# Recognition of a Pseudomonas GlcG/HbpS protein by a minibinder

An exposed strand poses a double chemical problem: its backbone needs hydrogen-bond partners, while its mixed polar and nonpolar side chains need a complementary cover. The target, a Pseudomonas heme-binding protein of the GlcG/HbpS family, presented such a strand near the start of its sequence. The minibinder paired its second strand with it and brought two helices alongside.

Target sequence: MILTQSCLTLDLARHCLNATLQKASELNVRVSIAIVDVGGNLIHMAHMDGAPLQSRDIALNKALTAVGFGISTSQWQSRLERCSTAVQRGLPAQPTIALFGGGEPFRLTSQVIGAIGVSGASEAIDCECALAAIARATELLDLEQ

Starting binder: SKQDVKPDEYVREEMEPKPGIRTRVYFPKSVPRRLRRPIKRFLRREFRRFGQRGLDFAERFVRRLFAQ

This is the structural model for those sequences.
């Protein structure tokens, strides 16, 4: 049987990351940014001058969490409240998991094609920066569909 | 699932059906090599016409042509 799997390219990731950098500059914040493919492989990244050192790994973990679960990492606050105590304690302890806002999947219709993670500011601002990349991807992909 | 492909049973090829999207295509080794390019061209055409839904339909269509 033939199978297909679609991912965003590096070139699209560059445009999306630039949109996030521009949003971060507009909001006067310094962040780290990671973009991963559907397999969780890092395809593009940036660390703004003056962003916190720890934000590099947190941004990557947000991207990995978003692509892995296929949902915005901002949804995890409410999702954890409905989980068992074992999950509430165990899932956040996993090395590559970040269950707070700033991670967003890229999609074609409903299919996840990669994800972005942003870290270094408040949770709300990290989300806003990540959503700028999603908006840019939607614009560029809709123009060519 | 699409992540459960066994390397010894498939040949992996790539296509770029539109700018910004790279699609991996896993061909069973039973599909003749000469058919890979025409199949990719068909998958790419359907993606360009109908987006991901077009690719999904084209994938199912090709599977039926080479049903095991």

All structures and binding changes were predicted computationally, not measured in a laboratory. Each variant was made from and compared with the reference, the best design up to that point.

## p.Pro19His

Binder loop residue Pro19 rested against target Glu144. With p.Pro19His introduced, predicted affinity held steady, and the reference was retained. Histidine hydrogen-bonded to target Asp11 instead, apparently an even exchange.

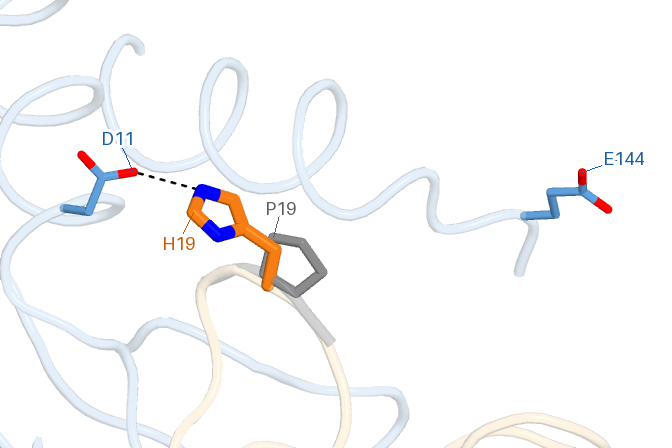
The p.Pro19His edit beside target Asp11 and Glu144, with the old side chain gray, the new one orange and target residues blue. In every panel, a dashed line is a polar contact in that particular model; some don't hold up in repeat predictions, and the text doesn't count them.

## p.Tyr10Glu and p.Glu59Phe

Tyr10, in the binder's first strand, hydrogen-bonded to the backbone of target Met1; Glu59, in its second helix, touched target Leu3 and hydrogen-bonded to Thr4. Predicted binding seemed far weaker than for the reference, and both edits were dropped. The binder could not be placed reliably, leaving no contacts to explain the loss.

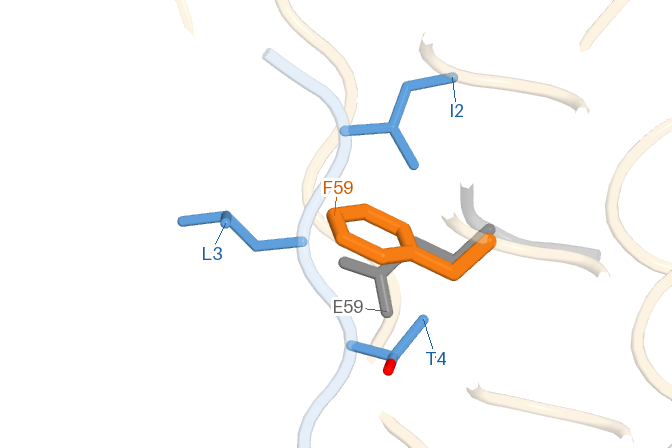
The p.Glu59Phe edit with target Ile2, Leu3 and Thr4.

## p.Arg63Asn

Arg63, in the binder's second helix, touched target Met1 and hydrogen-bonded to the Ile2 backbone. The predicted direction of binding was upward, and this variant became the reference. Asparagine kept both interactions and also nestled against target Ile2, suggesting that a short amide suited this backbone better than a long, flexible cation.

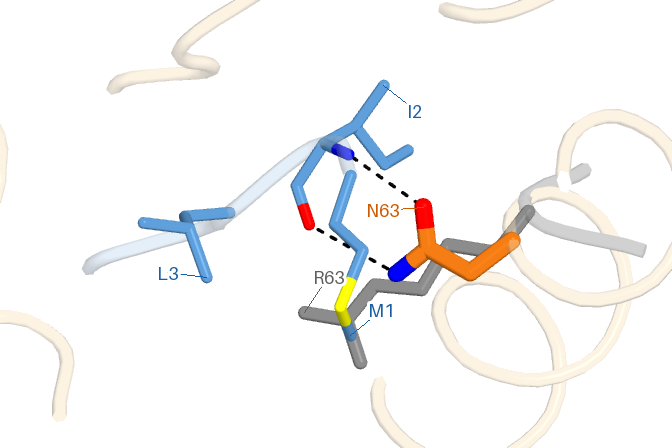
The p.Arg63Asn edit with target Met1, Ile2 and Leu3.

## p.Gly20His and p.Ile21Gln

Binder loop residue Gly20 paired with the backbone of target Thr9, while strand residue Ile21 met target Leu108 and Leu141. The edits were expected to weaken the complex greatly and were discarded. Histidine kept the pairing and added hydrogen bonds to target Asp11 and Glu144; glutamine left both leucines for Glu144. Lost hydrophobic contact or glycine flexibility may have outweighed the new bonds.

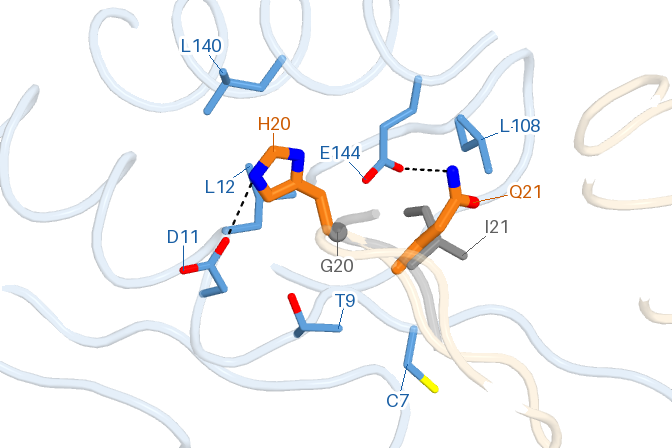
The p.Gly20His and p.Ile21Gln edits with target Thr9, Asp11, Leu108 and Glu144.

## p.Thr23Gln

Binder strand residue Thr23 hydrogen-bonded to target Ser6. With p.Thr23Gln introduced, computed affinity fell sharply, and the reference stood. Glutamine still bonded to that serine, although binder Gln52 lost contact with target Leu108. The position probably suited a compact, β-branched residue, a shape that favors strands.

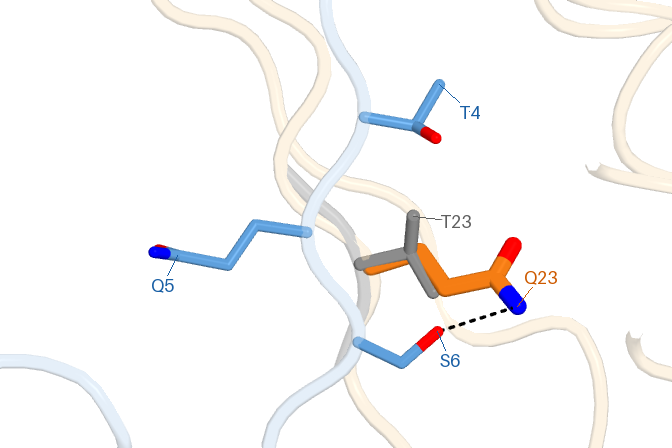
The p.Thr23Gln edit with target Thr4, Gln5 and Ser6.

## p.Lys18Ile and p.Glu59Val

Binder loop residue Lys18 touched target Glu144 and hydrogen-bonded to the Leu141 backbone; binder Glu59 touched target Leu3 and bonded to Thr4. Modelled binding seemed stronger than for the reference, and both edits were carried forward. Isoleucine only grazed target Leu141, while valine lay against Thr4. A small nonpolar group may have suited that threonine's methyl better than a carboxylate, though neither edit was tested alone.

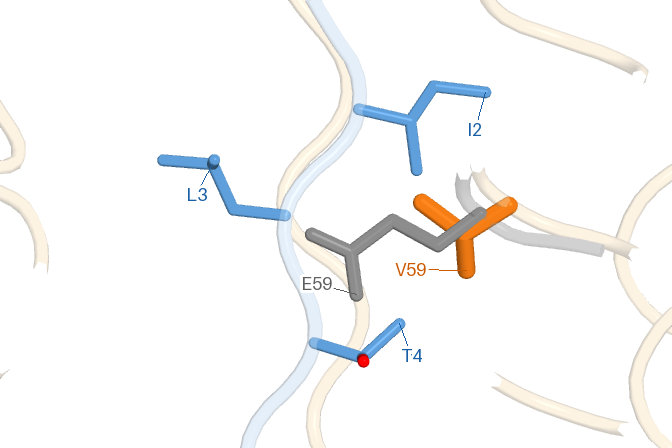
The p.Glu59Val edit with target Ile2, Leu3 and Thr4.

## p.Phe27Leu and p.Asn63Leu

Binder strand residue Phe27 covered target Ile2, whose backbone bonded to binder Asn63. Predicted binding moved steeply downward, and neither edit was kept. Binder Leu27 made no lasting contact, Leu63 traded the hydrogen bond for contact with target Leu3, and binder Pro28 left target Met1 and Ile2. Together, the edits probably loosened the hold on the target's terminus.

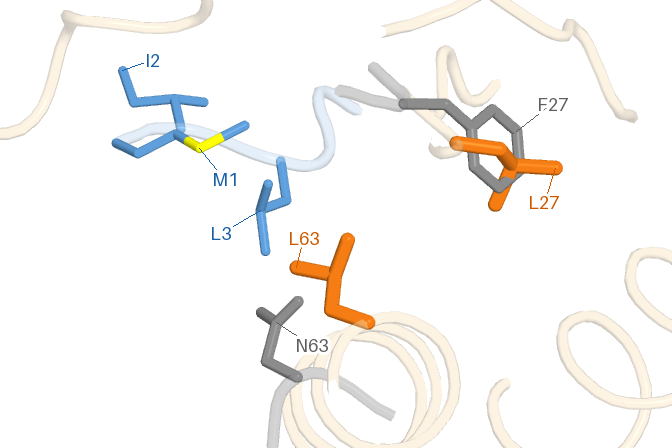
The p.Phe27Leu and p.Asn63Leu edits with target Met1, Ile2 and Leu3.

## p.Thr23Val and p.Phe66Leu

Binder Thr23 touched target Thr4 and bonded to Ser6; Phe66, in the binder's second helix, had no persistent partner. The pair was expected to strengthen the complex and entered the reference. Valine contacted both target residues without the hydrogen bond, leucine brushed target Ile2, and binder Arg24 gained a salt bridge to target Asp37. Threonine's branched shape may have mattered more than its hydroxyl, although either edit could have contributed.

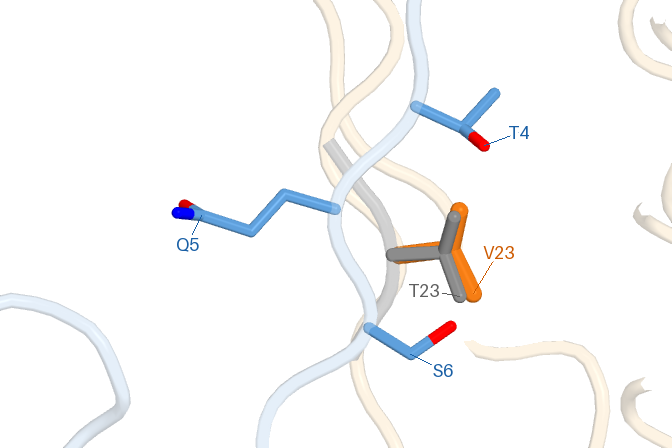
The p.Thr23Val edit with target Thr4, Gln5 and Ser6.

## p.Gln52Trp and p.Asn63Leu

Gln52, in the binder's second helix, bonded to target Ser6 and touched Leu108 and Gln111; binder Asn63 held the target Ile2 backbone. With these edits introduced, predicted affinity fell steeply, and both were rejected. Tryptophan engaged only target Gln111, while leucine touched Met1 and Ile2 without a hydrogen bond. Both variants containing p.Asn63Leu thus implicated that missing bond, though neither isolated it.

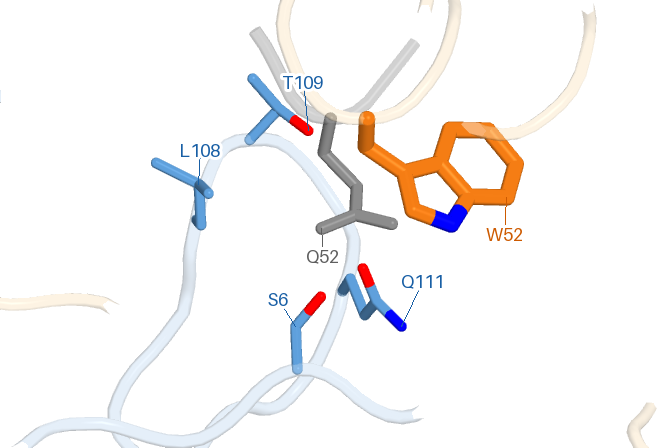
The p.Gln52Trp edit with target Ser6, Leu108, Thr109 and Gln111.

## p.Arg24Tyr and p.Gln52Ile

Binder strand residue Arg24 bonded to target Gln5 and Asp37, and binder Gln52 to target Ser6. Computed binding seemed level with the reference, which remained. Tyrosine kept the backbone pairing with target Gln5 and met Cys7; isoleucine preserved contact with Leu108 and Gln111. Nonpolar contact may have offset the lost side-chain bonds.

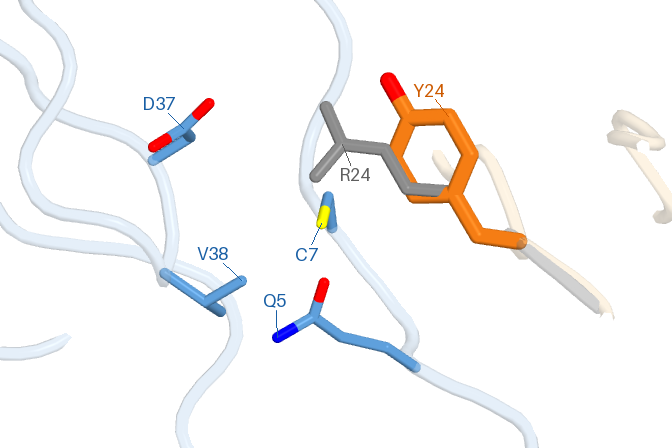
The p.Arg24Tyr edit with target Gln5, Cys7 and Asp37.

## p.Arg53Glu

Arg53, in the binder's second helix, leaned on target Thr109. Predicted binding showed no clear shift, and the edit was set aside. Glutamate scarcely reached the threonine, suggesting that neither this contact nor its charge mattered much.

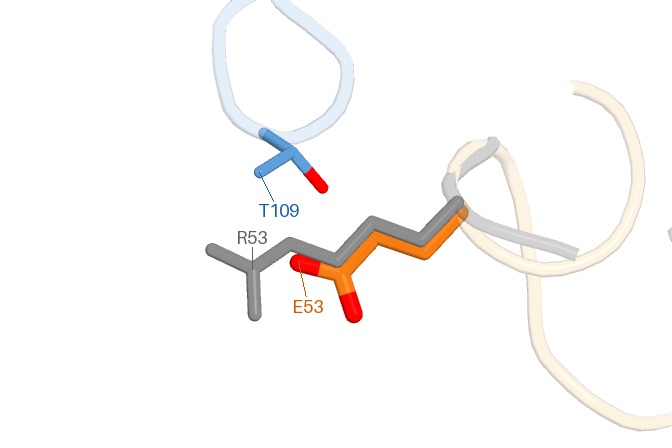
The p.Arg53Glu edit with target Thr109.

## p.Glu16Ile and p.Val25Ile

Binder loop residue Glu16 grazed target Thr9, and binder strand residue Val25 met target Thr4. The edits were expected to leave the complex about as stable and were not adopted. Each isoleucine reproduced its predecessor's contact, so the strand apparently had room for an extra carbon.

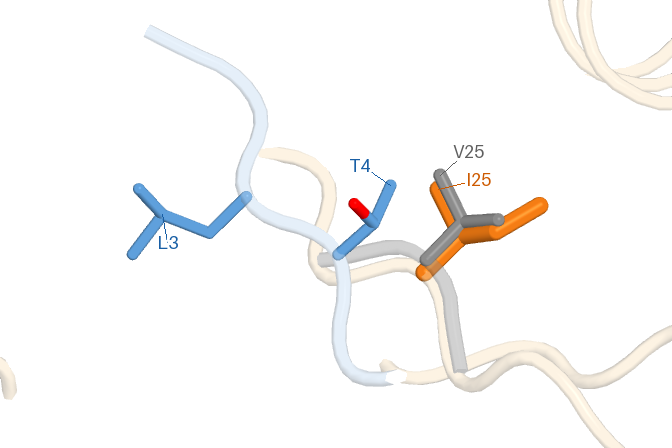
The p.Val25Ile edit with target Leu3 and Thr4.

## p.Phe47His and p.Arg53Gln

Phe47, in the binder's first helix, covered target Leu108, while binder Arg53 met target Thr109. With both edits introduced, modelled affinity fell, and the reference stood. Histidine only skimmed the leucine, and glutamine had no stable partner. Since p.Arg53Glu had been tolerated, replacing the hydrophobic ring was the likelier cause.

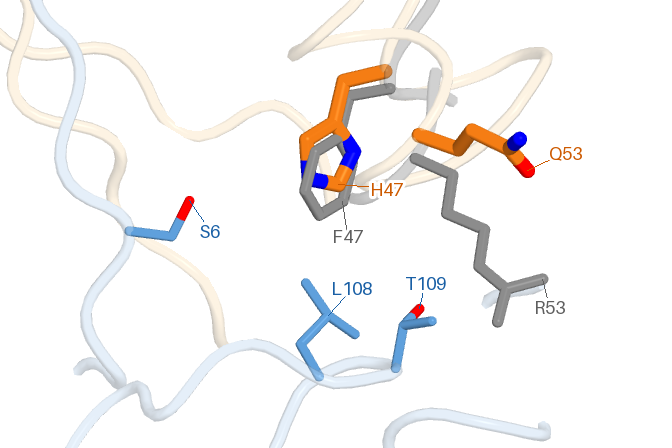
The p.Phe47His and p.Arg53Gln edits with target Ser6, Leu108 and Thr109.

## p.Leu43Phe and p.Phe57Trp

In the binder's helices, Leu43 lightly touched target Ile2 and Thr4, while binder Phe57 lacked a regular partner. Predicted binding seemed level with the reference, which was retained. Phenylalanine met both target residues more fully and tryptophan remained uninvolved, so the added bulk apparently offered little.

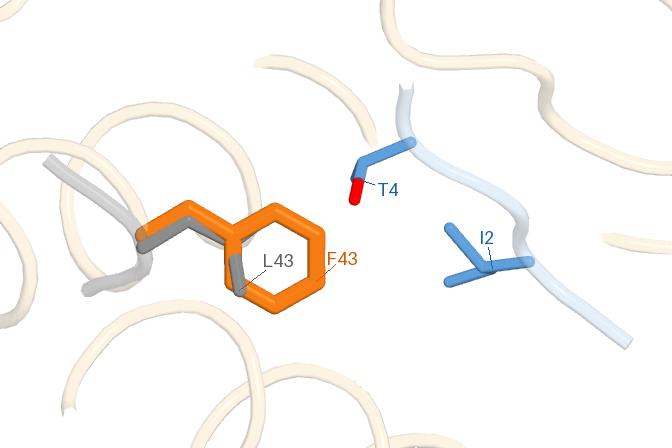
The p.Leu43Phe edit with target Ile2 and Thr4.

## p.Ile21Val and p.Phe47Tyr

Binder Ile21 spanned target Leu108 and Leu141, and binder Phe47 also covered the former. The computed direction of binding was downward, and both edits were dropped. Valine no longer reached target Leu141, while tyrosine only brushed Ser6 and Leu108. A shorter chain and a more polar ring probably covered this hydrophobic patch less well.

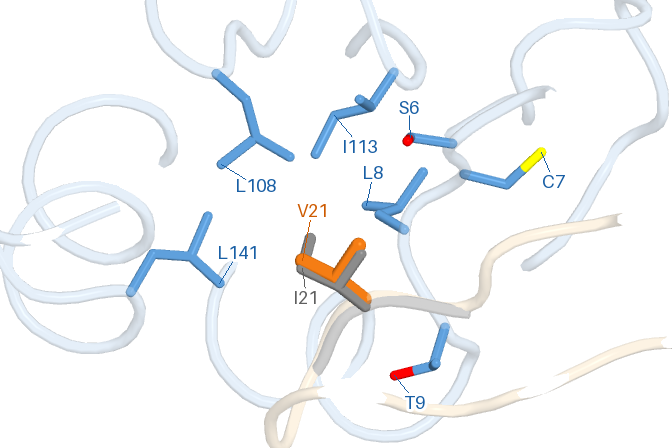
The p.Ile21Val edit with target Leu8, Leu108, Ile113 and Leu141.

## p.Arg22Met

Binder strand residue Arg22 paired with the backbone of target Cys7. The edit was expected to leave binding essentially unchanged and was not kept. Methionine made the same pairing, consistent with a role played by the main chain.

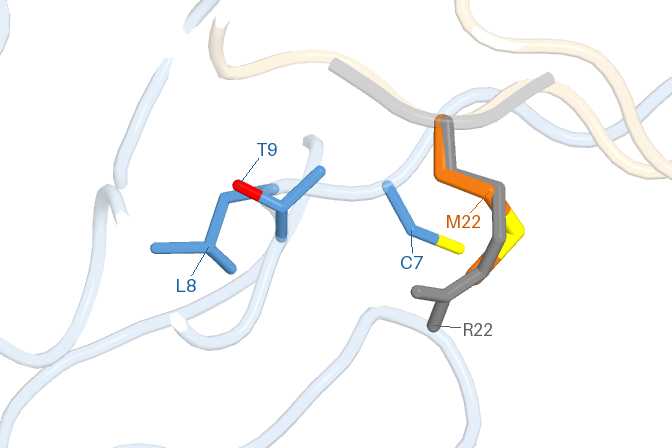
The p.Arg22Met edit with target Cys7, Leu8 and Thr9.

## p.Arg24Leu and p.Val59Phe

Binder Arg24 engaged target Gln5 and Asp37, and binder Val59 met target Thr4. With these edits introduced, predicted affinity fell, and the reference stood. Leucine kept the backbone pairing but exchanged its side-chain bonds for contact with target Cys7, as the tolerated tyrosine had. Phenylalanine reached target Ile2 and Thr4 while binder Val23 lost that threonine, making crowding by the ring the likelier explanation.

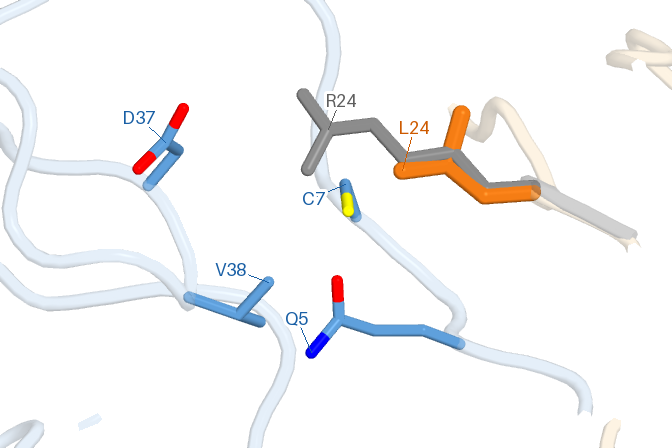
The p.Arg24Leu edit with target Gln5, Cys7 and Asp37.

## p.Arg12Leu

Arg12, in the binder's first strand, had no sustained target contact. Modelled binding seemed level with the reference, which remained. Leucine likewise found no partner, presumably because the position lay outside the interface.

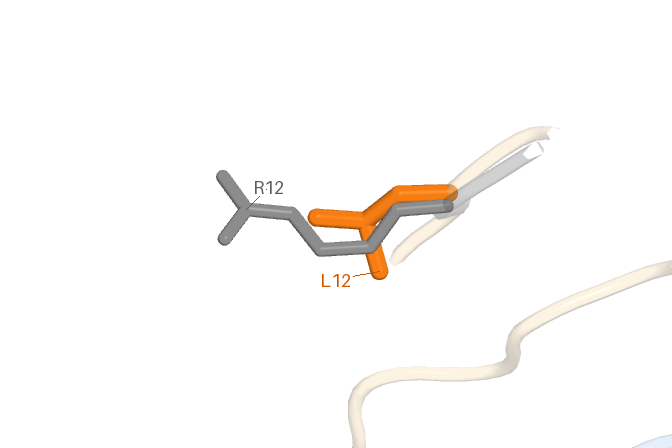
The p.Arg12Leu edit, with no target residue near enough to draw.

## What the target asked of a binder

The best design carried p.Lys18Ile, p.Thr23Val, p.Glu59Val, p.Arg63Asn and p.Phe66Leu. It ranked far above the start in predicted binding, with a confidently modelled interface.

Final binder: SKQDVKPDEYVREEMEPIPGIRVRVYFPKSVPRRLRRPIKRFLRREFRRFGQRGLDFAVRFVNRLLAQ

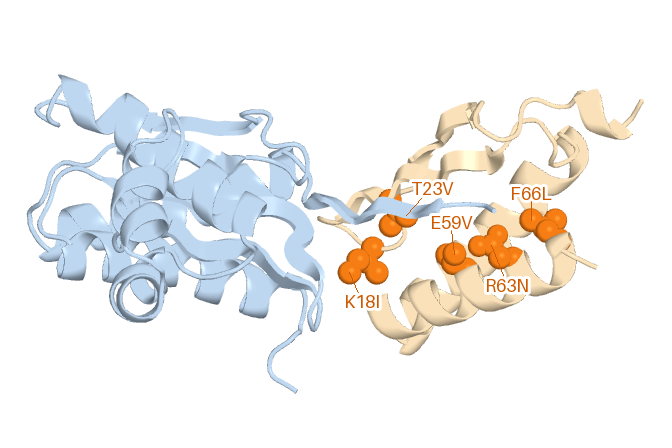
The final complex, with the target pale blue, the binder pale orange and side chains differing from the start as orange spheres.

The predictions favored backbone pairing of binder positions 20, 22, 24 and 26 with target Thr9, Cys7, Gln5 and Leu3, surrounded by closely fitted nonpolar groups. Binder Ile21 and Phe47 covered the patch around target Leu108, compact valines at binder positions 23 and 59 met target Thr4, and binder Phe27 covered target Ile2. The best-supported polar side chain was binder Asn63, whose short amide held the target Ile2 backbone.

Binder positions 12, 16, 19, 22 and 53 tolerated different chemistry. The predictions disfavored glutamine at 23 and, on the less certain evidence of paired edits, phenylalanine at 59, leucine at 27 or 63, and smaller or more polar residues at 21 and 47.